Target, a DUF465 domain-containing protein from Acidobacteriota: MASAVREQLLAHNDEFRRLSHEHTQYAQRLDSLTSKRYLSEDEKVEEVRLKKLKLRLKDEMEKLELQYKEQHHVA

Starting nanobody: EVKLVESGGGLVQPGGSLRLSCAASGSLSRFVPVGWYRQTPGKQRDLVADILLSGYAFYGDSVKGRFTISRDNTKNTVYLQMNSLKPEDTAVYYCYGREDVTDFYWGQGTQVTVSS

Computed backbone of the complex, before any changes:
Amino acid sequence: MASAVREQLLAHNDEFRRLSHEHTQYAQRLDSLTSKRYLSEDEKVEEVRLKKLKLRLKDEMEKLELQYKEQHHVA
Amino acid sequence: EVKLVESGGGLVQPGGSLRLSCAASGSLSRFVPVGWYRQTPGKQRDLVADILLSGYAFYGDSVKGRFTISRDNTKNTVYLQMNSLKPEDTAVYYCYGREDVTDFYWGQGTQVTVSS
Repeated sequence: MASAVREQLLAHNDEFRRLSHEHTQYAQRLDSLTSKRYLSEDEKVEEVRLKKLKLRLKDEMEKLELQYKEQHHVA
Repeated sequence: EVKLVESGGGLVQPGGSLRLSCAASGSLSRFVPVGWYRQTPGKQRDLVADILLSGYAFYGDSVKGRFTISRDNTKNTVYLQMNSLKPEDTAVYYCYGREDVTDFYWGQGTQVTVSS
């Protein structure tokens, strides 16, 4: 299951832990930005950049999960 | 290529304070986050704090309430105020910035030692 693979990577892979931590932090900040009625110009730029970065962090995490599955013959 | 240079490290007694600085050779506003990681020998780098363009900051659990990150965009400098220092804060502190997922910038590190 994806959560079992993720738990193994969190326990044993430093890069995955860092990616996961960053993804969580940026998701939380994005939620707060999305809930605001008005954004400053810096916040508008920040929202765009965080959306892009969050997606790319997710892509890198999925890449590591696929590599783990291939190495351990997990379907 | 943007270069990051740390300064302000040193030896301090428990309970003391230090202020770290990180000077960027270019505009800090290019970084999505900019901030600090720290590393002790034989261990992985841990997030200390980082700060976004808007001034929104993130802190590692072990430093919340004791450390404050700030930025001065006119000087292209990031600051880390470290108060109530403990022996476990002893580490090499690295400034870092990130423009995109693949564009990591790291400084060379500055040693902070908390010891009586």

The site was a helical, heavily charged surface running from target Asp14 to Glu60, with Tyr26, Leu50, Leu53 and Leu57 offering hydrophobic footholds. The nanobody met it with all three CDRs and some framework. Numbering is sequential along each chain, and changes always refer to the nanobody. All structures and binding outcomes here were predicted by a model, and none was measured.

## Mutant 1

Arg30Glu/Phe31Glu/Phe58Leu/Arg98Leu was predicted to bind far more weakly than the starting design. The model could not place it reliably. Arg98 had formed a salt bridge with target Glu22, which leucine cannot do, and Phe58 had rested against target Gln25 and Tyr26. Either loss could have mattered, as could the new acids in CDR1.

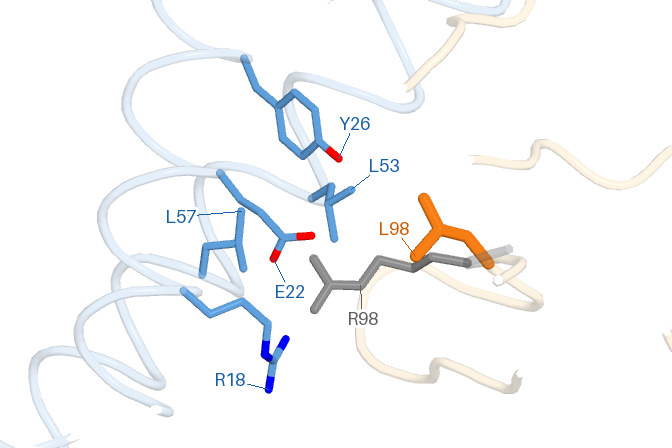
Arg98Leu on the earlier pose near target Arg18 and Glu22, with the old side chain gray, the new one orange and target residues blue. These views use one predicted model apiece and draw its polar contacts as dashes; a bond that most other predictions lack is treated as absent in the text.

## Mutant 2

Leu52Val alone made binding much less likely, by the model. Leu52, in CDR2, had lain against target Glu46 and Leu50, and with valine no dependable pose emerged. Valine is also hydrophobic but is shorter and branches nearer the backbone, so shape probably mattered here.

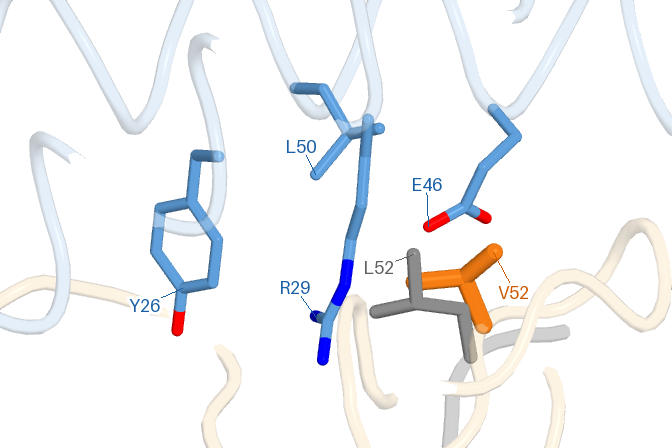
Leu52Val beside target Glu46 and Leu50.

## Mutant 3

Ser54Asp was predicted to weaken binding sharply. The CDR2 serine had hydrogen-bonded to target Arg29 and Glu46, and the mutant's placement was uncertain. Aspartate might pair with the arginine, but it would also bring negative charge toward target Asp42, Glu43 and Glu46, a plausible source of repulsion.

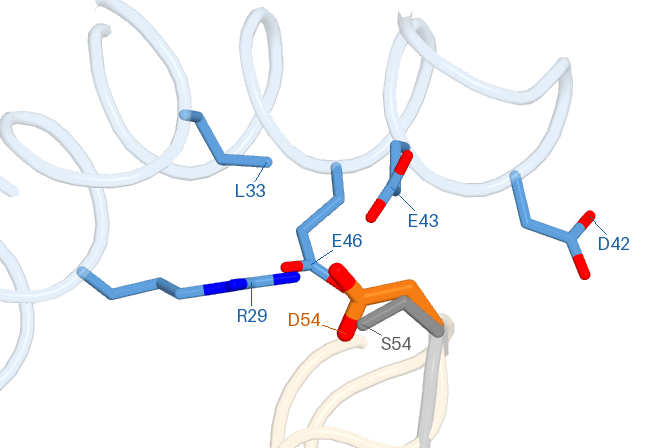
Ser54Asp on the earlier pose, among target Arg29, Asp42, Glu43 and Glu46.

## Mutant 4

With Leu53Asn/Tyr96Phe/Asp100Leu/Val101Thr, predicted binding fell steeply. No reliable complex was found. The changes removed the Asp100 salt bridge to target Arg56 and put polar groups where nanobody Leu53 had touched target Asp42 and Val45, and Val101 had touched target Arg56 and Glu60. Their effects could not be separated.

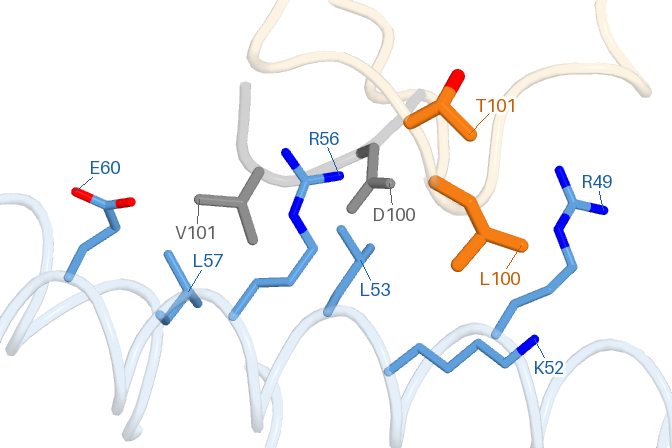
Asp100Leu and Val101Thr near target Arg56 and Glu60.

## Mutant 5

Ser29Tyr/Leu52Arg/Arg98Lys/Thr102Asp was far less likely to bind, according to the model, which left its position unresolved. Lysine kept the charge that Arg98 had offered target Glu22, while arginine at 52 put a long, charged chain where leucine had met target Leu50. That mismatch was one candidate among the four changes.

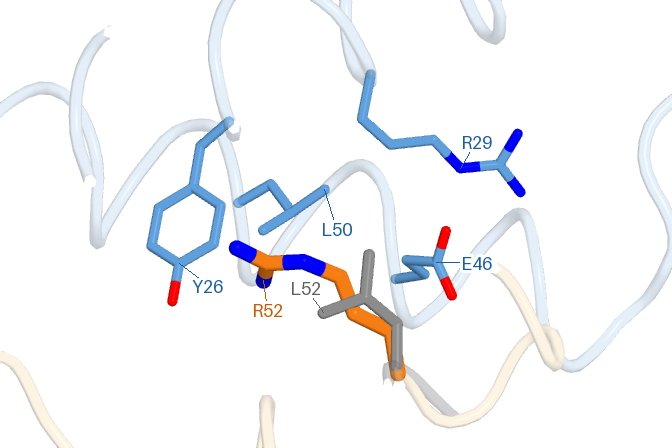
Leu52Arg on the earlier pose, near target Glu46 and Leu50.

## Mutant 6

Ser29Asp left predicted binding about the same and was not kept. Both residues hydrogen-bonded to target Arg49 through the CDR1 backbone, which may explain why the swap made little difference. The new acid gained no salt bridge.

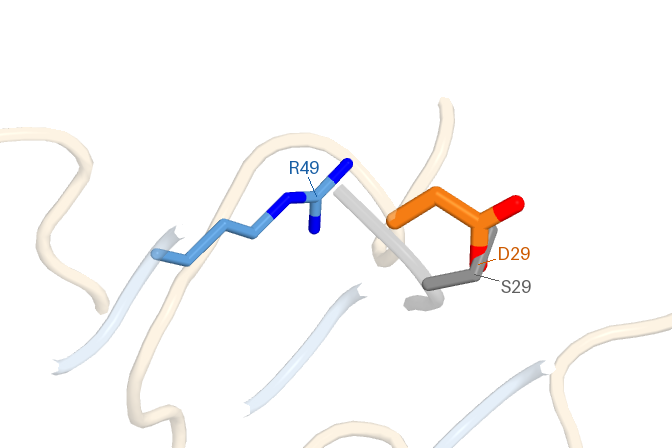
Ser29Asp beside target Arg49.

## Mutant 7

Leu52Lys greatly weakened binding in the prediction, and no pose was convincing. Target Glu46 might have seemed a natural partner for lysine, but leucine had lain against both that residue and target Leu50. As with valine, the result suggested a need for leucine's particular nonpolar shape.

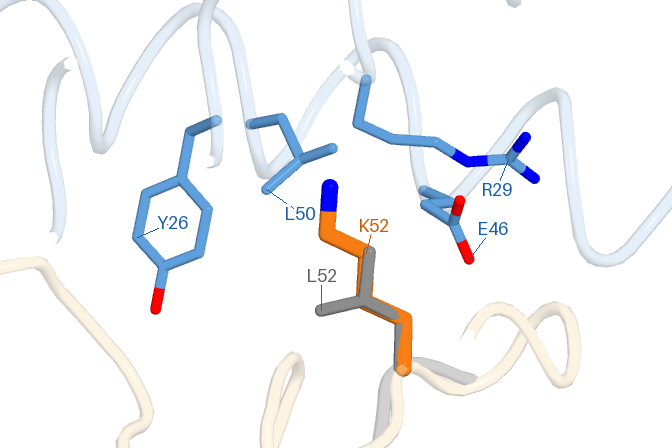
Leu52Lys on the earlier pose, near target Glu46 and Leu50.

## Mutant 8

Pro33Ala/Leu53Ile/Ala57Thr/Thr102Pro was predicted to strengthen binding and became the best design so far. Nanobody Leu53 had touched target Asp42 and Val45; isoleucine instead lay against Asp42, Glu46 and Arg49 and added a backbone hydrogen bond to Glu46. Pro102 reached target Glu60, Ala33 only grazed target Tyr26, and Thr57 made no lasting contact.

Elsewhere, Arg30 gained a backbone hydrogen bond to target Arg49, Val32 took over from Leu52 against target Leu50, and Asp100 switched its salt bridge from target Arg56 to Arg49. The loops may have seated better, though no single change could be credited.

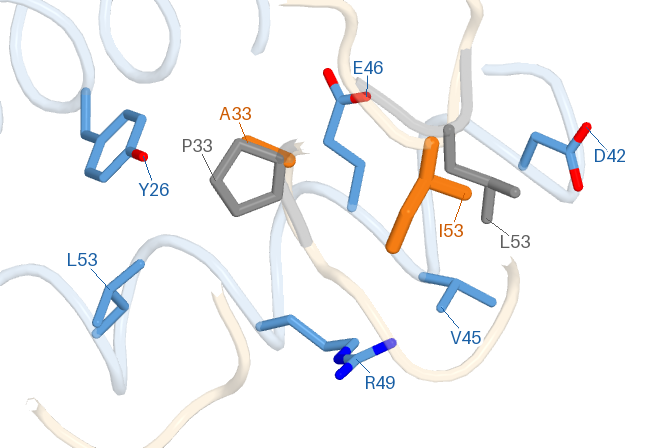
Leu53Ile and Pro33Ala with target Tyr26, Asp42, Glu46 and Arg49.

## Mutant 9

Leu52Pro/Ser54Gln/Tyr56Ser/Arg98Val was much less likely to bind than the new best design, by the model. It had no well-defined placement. The changes disturbed the CDR2 residues gathered around target Arg29 and Glu46 and removed the charge that paired with target Glu22, so several causes were possible.

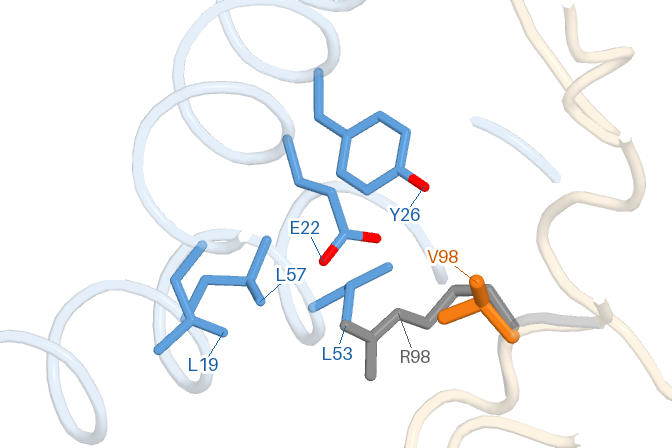
Arg98Val on the earlier pose, near target Glu22 and Leu53.

## Mutant 10

For Ser29His/Tyr56Trp/Asp100Trp/Val101Asp, the model predicted far weaker binding and could not settle on a complex. Tyr56 had leaned on target Arg29, and Asp100 had paired with target Arg49. Moving the acid to position 101 evidently did not compensate for the other changes, and the bulky tryptophans may have fitted poorly.

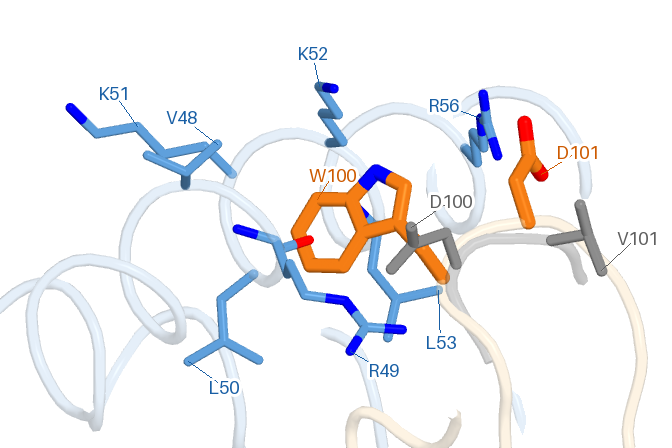
Asp100Trp and Val101Asp on the earlier pose, near target Arg49, Leu53 and Arg56.

## Mutant 11

Tyr56Lys was predicted to weaken binding. The nanobody adopted a different pose, with Lys56 touching target Ala11 and hydrogen-bonding to its backbone. Tyrosine had rested against target Arg29; an aromatic ring suits an arginine neighbour, whereas lysine would probably repel it.

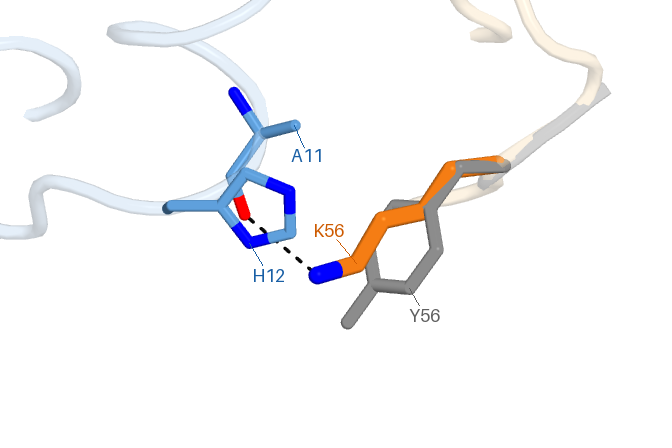
Tyr56Lys near target Ala11 and His12, with the old binder laid onto the new pose.

## Mutant 12

Arg30Gln/Leu52Lys/Ser54Arg/Asp100Gln made binding far less likely in the model. The pose changed here too. CDR2 left target Arg29 and Glu46, with Lys52 forming a salt bridge to target Asp31 and Arg54 to target Glu47, while Gln100 found no steady partner. New salt bridges in another pose thus did not make a better design.

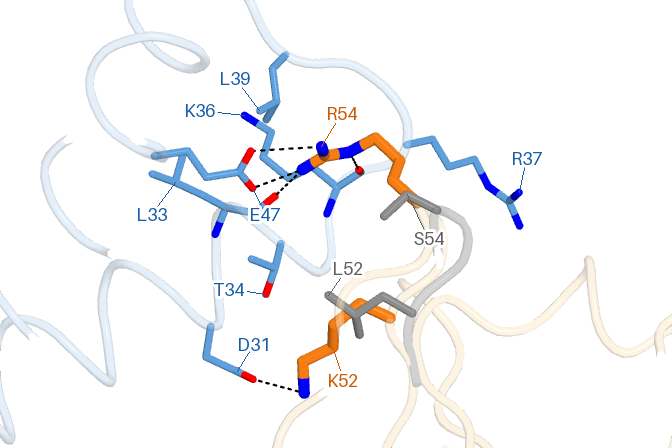
Ser54Arg and Leu52Lys near target Asp31 and Glu47, with the old binder laid onto the new pose.

## Mutant 13

Ser29Lys/Ala33Trp/Ile53Glu/Ser54Glu caused a large drop in predicted binding. The model gave no trustworthy arrangement. Glutamates at 53 and 54 would face the acidic target Asp42, Glu43 and Glu46, echoing Ser54Asp, although the bulk of Trp33 or the charge of Lys29 near target Arg49 could also have contributed.

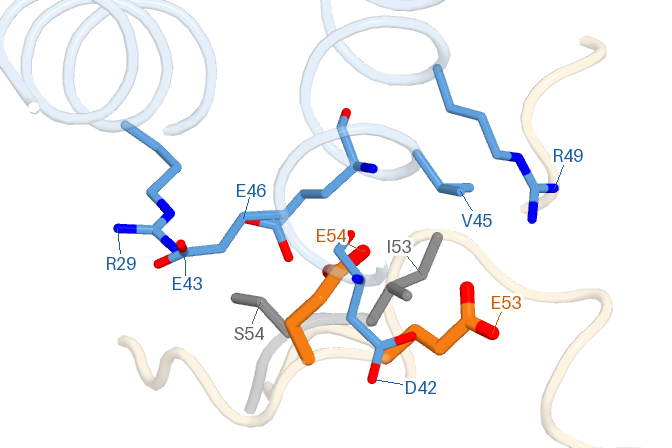
Ser54Glu and Ile53Glu on the earlier pose, by target Asp42, Glu43 and Glu46.

## Mutant 14

Phe104Glu strengthened predicted binding and was carried forward in the best design so far. The CDR3 phenylalanine had lain against target Arg18 and Glu22. Glutamate formed a salt bridge with Arg18, which apparently outweighed its closeness to the like-charged Glu22. It may also have offset the repulsion between Arg18 and nanobody Arg98.

Nearby, Asp100 returned its salt bridge to target Arg56, and Glu99 gained a backbone hydrogen bond to target Arg49 as Ser29 lost its own.

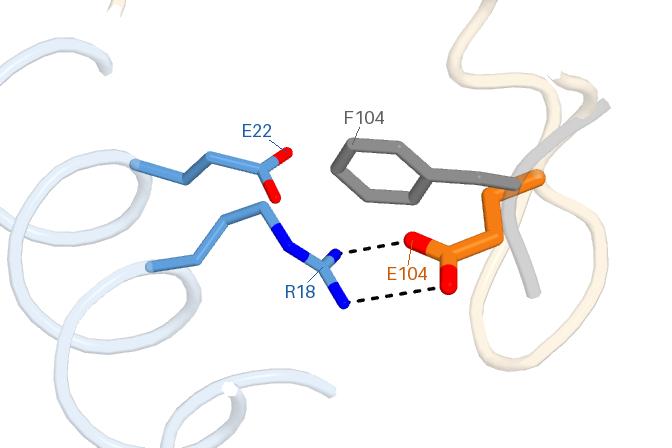
Phe104Glu with target Arg18 and Glu22.

## Mutant 15

Val32Ile/Ile53Leu/Ser54Gly/Pro102Thr was predicted to bind much more weakly than the design carrying Glu104. Glycine kept the backbone hydrogen bond to target Glu46 but lost serine's side-chain bonds to Arg29 and Glu46. Leucine at 53 lost isoleucine's backbone bond to Glu46, and Ile32 touched Glu46 instead of target Leu53. A looser CDR2 grip was a plausible cause, but no change was isolated.

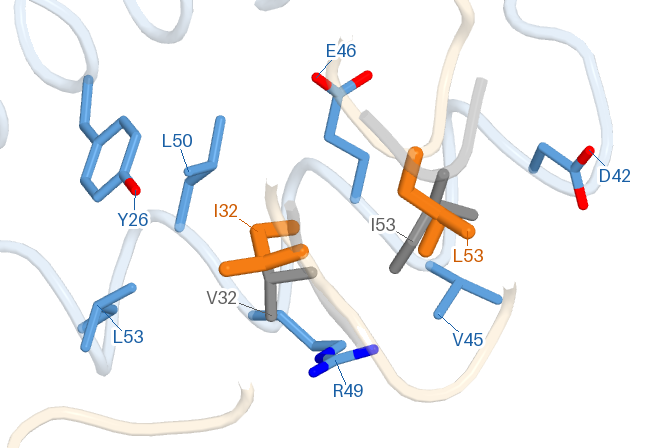
Val32Ile and Ile53Leu with target Glu46, Arg49, Leu50 and Leu53.

## Mutant 16

Val101Ile made no appreciable difference to predicted binding, so valine stayed. Isoleucine kept the contacts with target Arg56, Leu57 and Glu60 and also reached target Leu53. There seemed to be room for the extra carbon, but little reward for it.

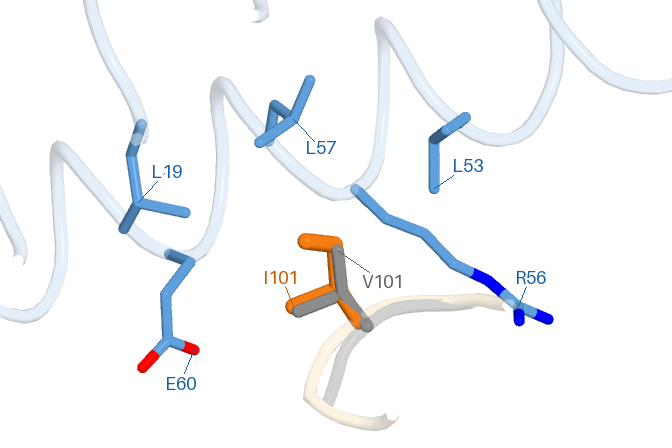
Val101Ile among target Leu53, Arg56, Leu57 and Glu60.

## Mutant 17

By the model, Tyr56Gln/Phe58Leu/Asp100Glu/Val101Trp was far less likely to bind. Its pose was uncertain. It removed the aromatic rings against target Arg29 and Gln25, lengthened the acid paired with target Arg56, and put a large ring where valine had fitted. Any of these could have been responsible.

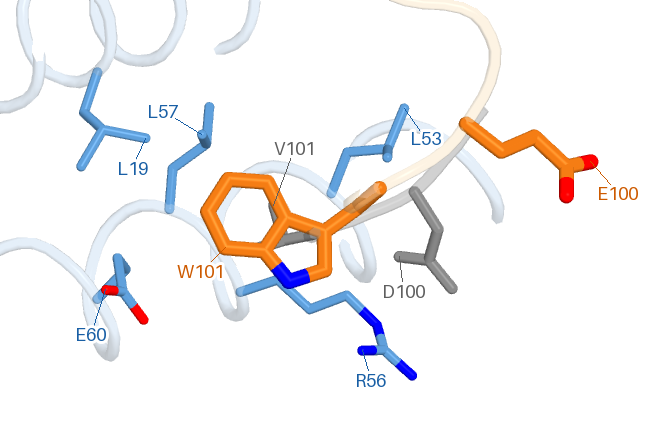
Val101Trp and Asp100Glu near target Arg56, Leu57 and Glu60.

## Mutant 18

Arg30Ser/Ile53Leu/Tyr56Ser/Arg98Glu severely weakened predicted binding, leaving no credible pose. Glutamate at 98 might have suited target Arg18, but it would turn the salt bridge with target Glu22 into a repulsion. The loss of Tyr56 against target Arg29 and the reversal at 53 prevented a firm assignment.

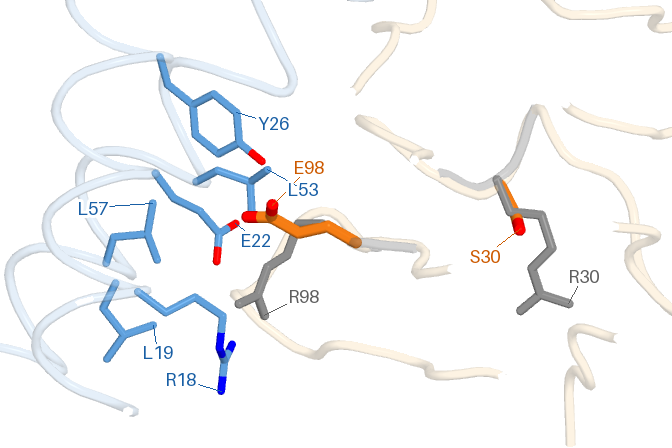
Arg98Glu and Arg30Ser, with the mutant on the earlier pose and target Arg18 and Glu22 drawn.

## Mutant 19

Asp100Trp on its own was predicted to weaken binding greatly. Aspartate had lain against target Arg56 and formed a salt bridge with it, and the tryptophan mutant could not be placed with confidence. Lost charge, added bulk or both were the likely reasons.

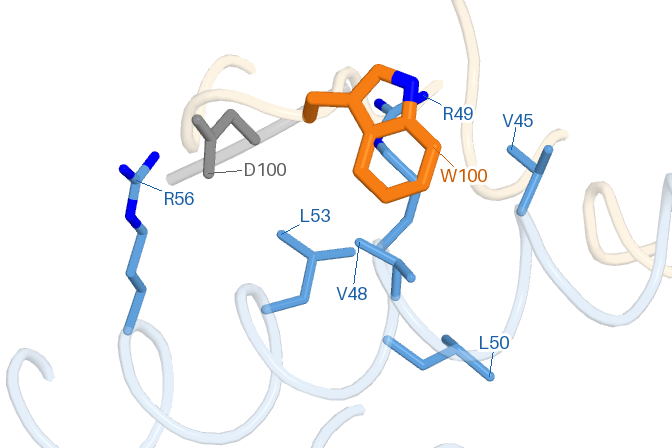
Asp100Trp on the earlier pose, near target Arg49 and Arg56.

## The final design

The best design overall was mutant 14, carrying Pro33Ala/Leu53Ile/Ala57Thr/Thr102Pro/Phe104Glu. It had a confidently modelled interface and was predicted to bind far more strongly than the start.

Final nanobody: EVKLVESGGGLVQPGGSLRLSCAASGSLSRFVAVGWYRQTPGKQRDLVADILISGYTFYGDSVKGRFTISRDNTKNTVYLQMNSLKPEDTAVYYCYGREDVPDEYWGQGTQVTVSS

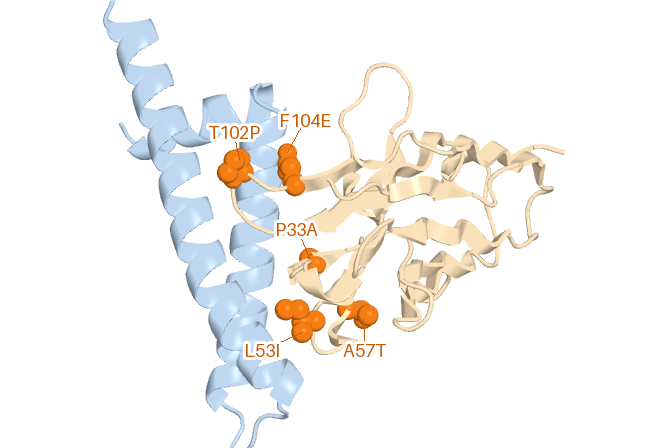
The final complex, with the target pale blue, the nanobody pale orange and side chains that differ from the start as orange spheres.

## What the target wants

The predictions favored an uncharged CDR2 around target Arg29 and Glu46: leucine at 52, a small hydrogen-bonding serine at 54 and an aromatic tyrosine at 56, each supported by single changes. Isoleucine at 53 belonged to the favored set but was never tested alone. Val32, in CDR1, covered target Arg49, Leu50 and Leu53.

In CDR3 they favored matched charges, with Glu104 facing target Arg18, Asp100 facing target Arg56 and Arg98 facing target Glu22, although Arg98 was only changed alongside other residues. Valine or isoleucine served at 101, and serine or aspartate at 29 in CDR1.

The predictions argued against shortening or charging residue 52, placing an acid at 54, putting lysine at 56 and replacing Asp100 with a bulky aromatic. An opposite charge nearby was not enough to justify a change. The added charge that helped on its own, Glu104, formed a salt bridge while leaving the CDR2 contacts intact.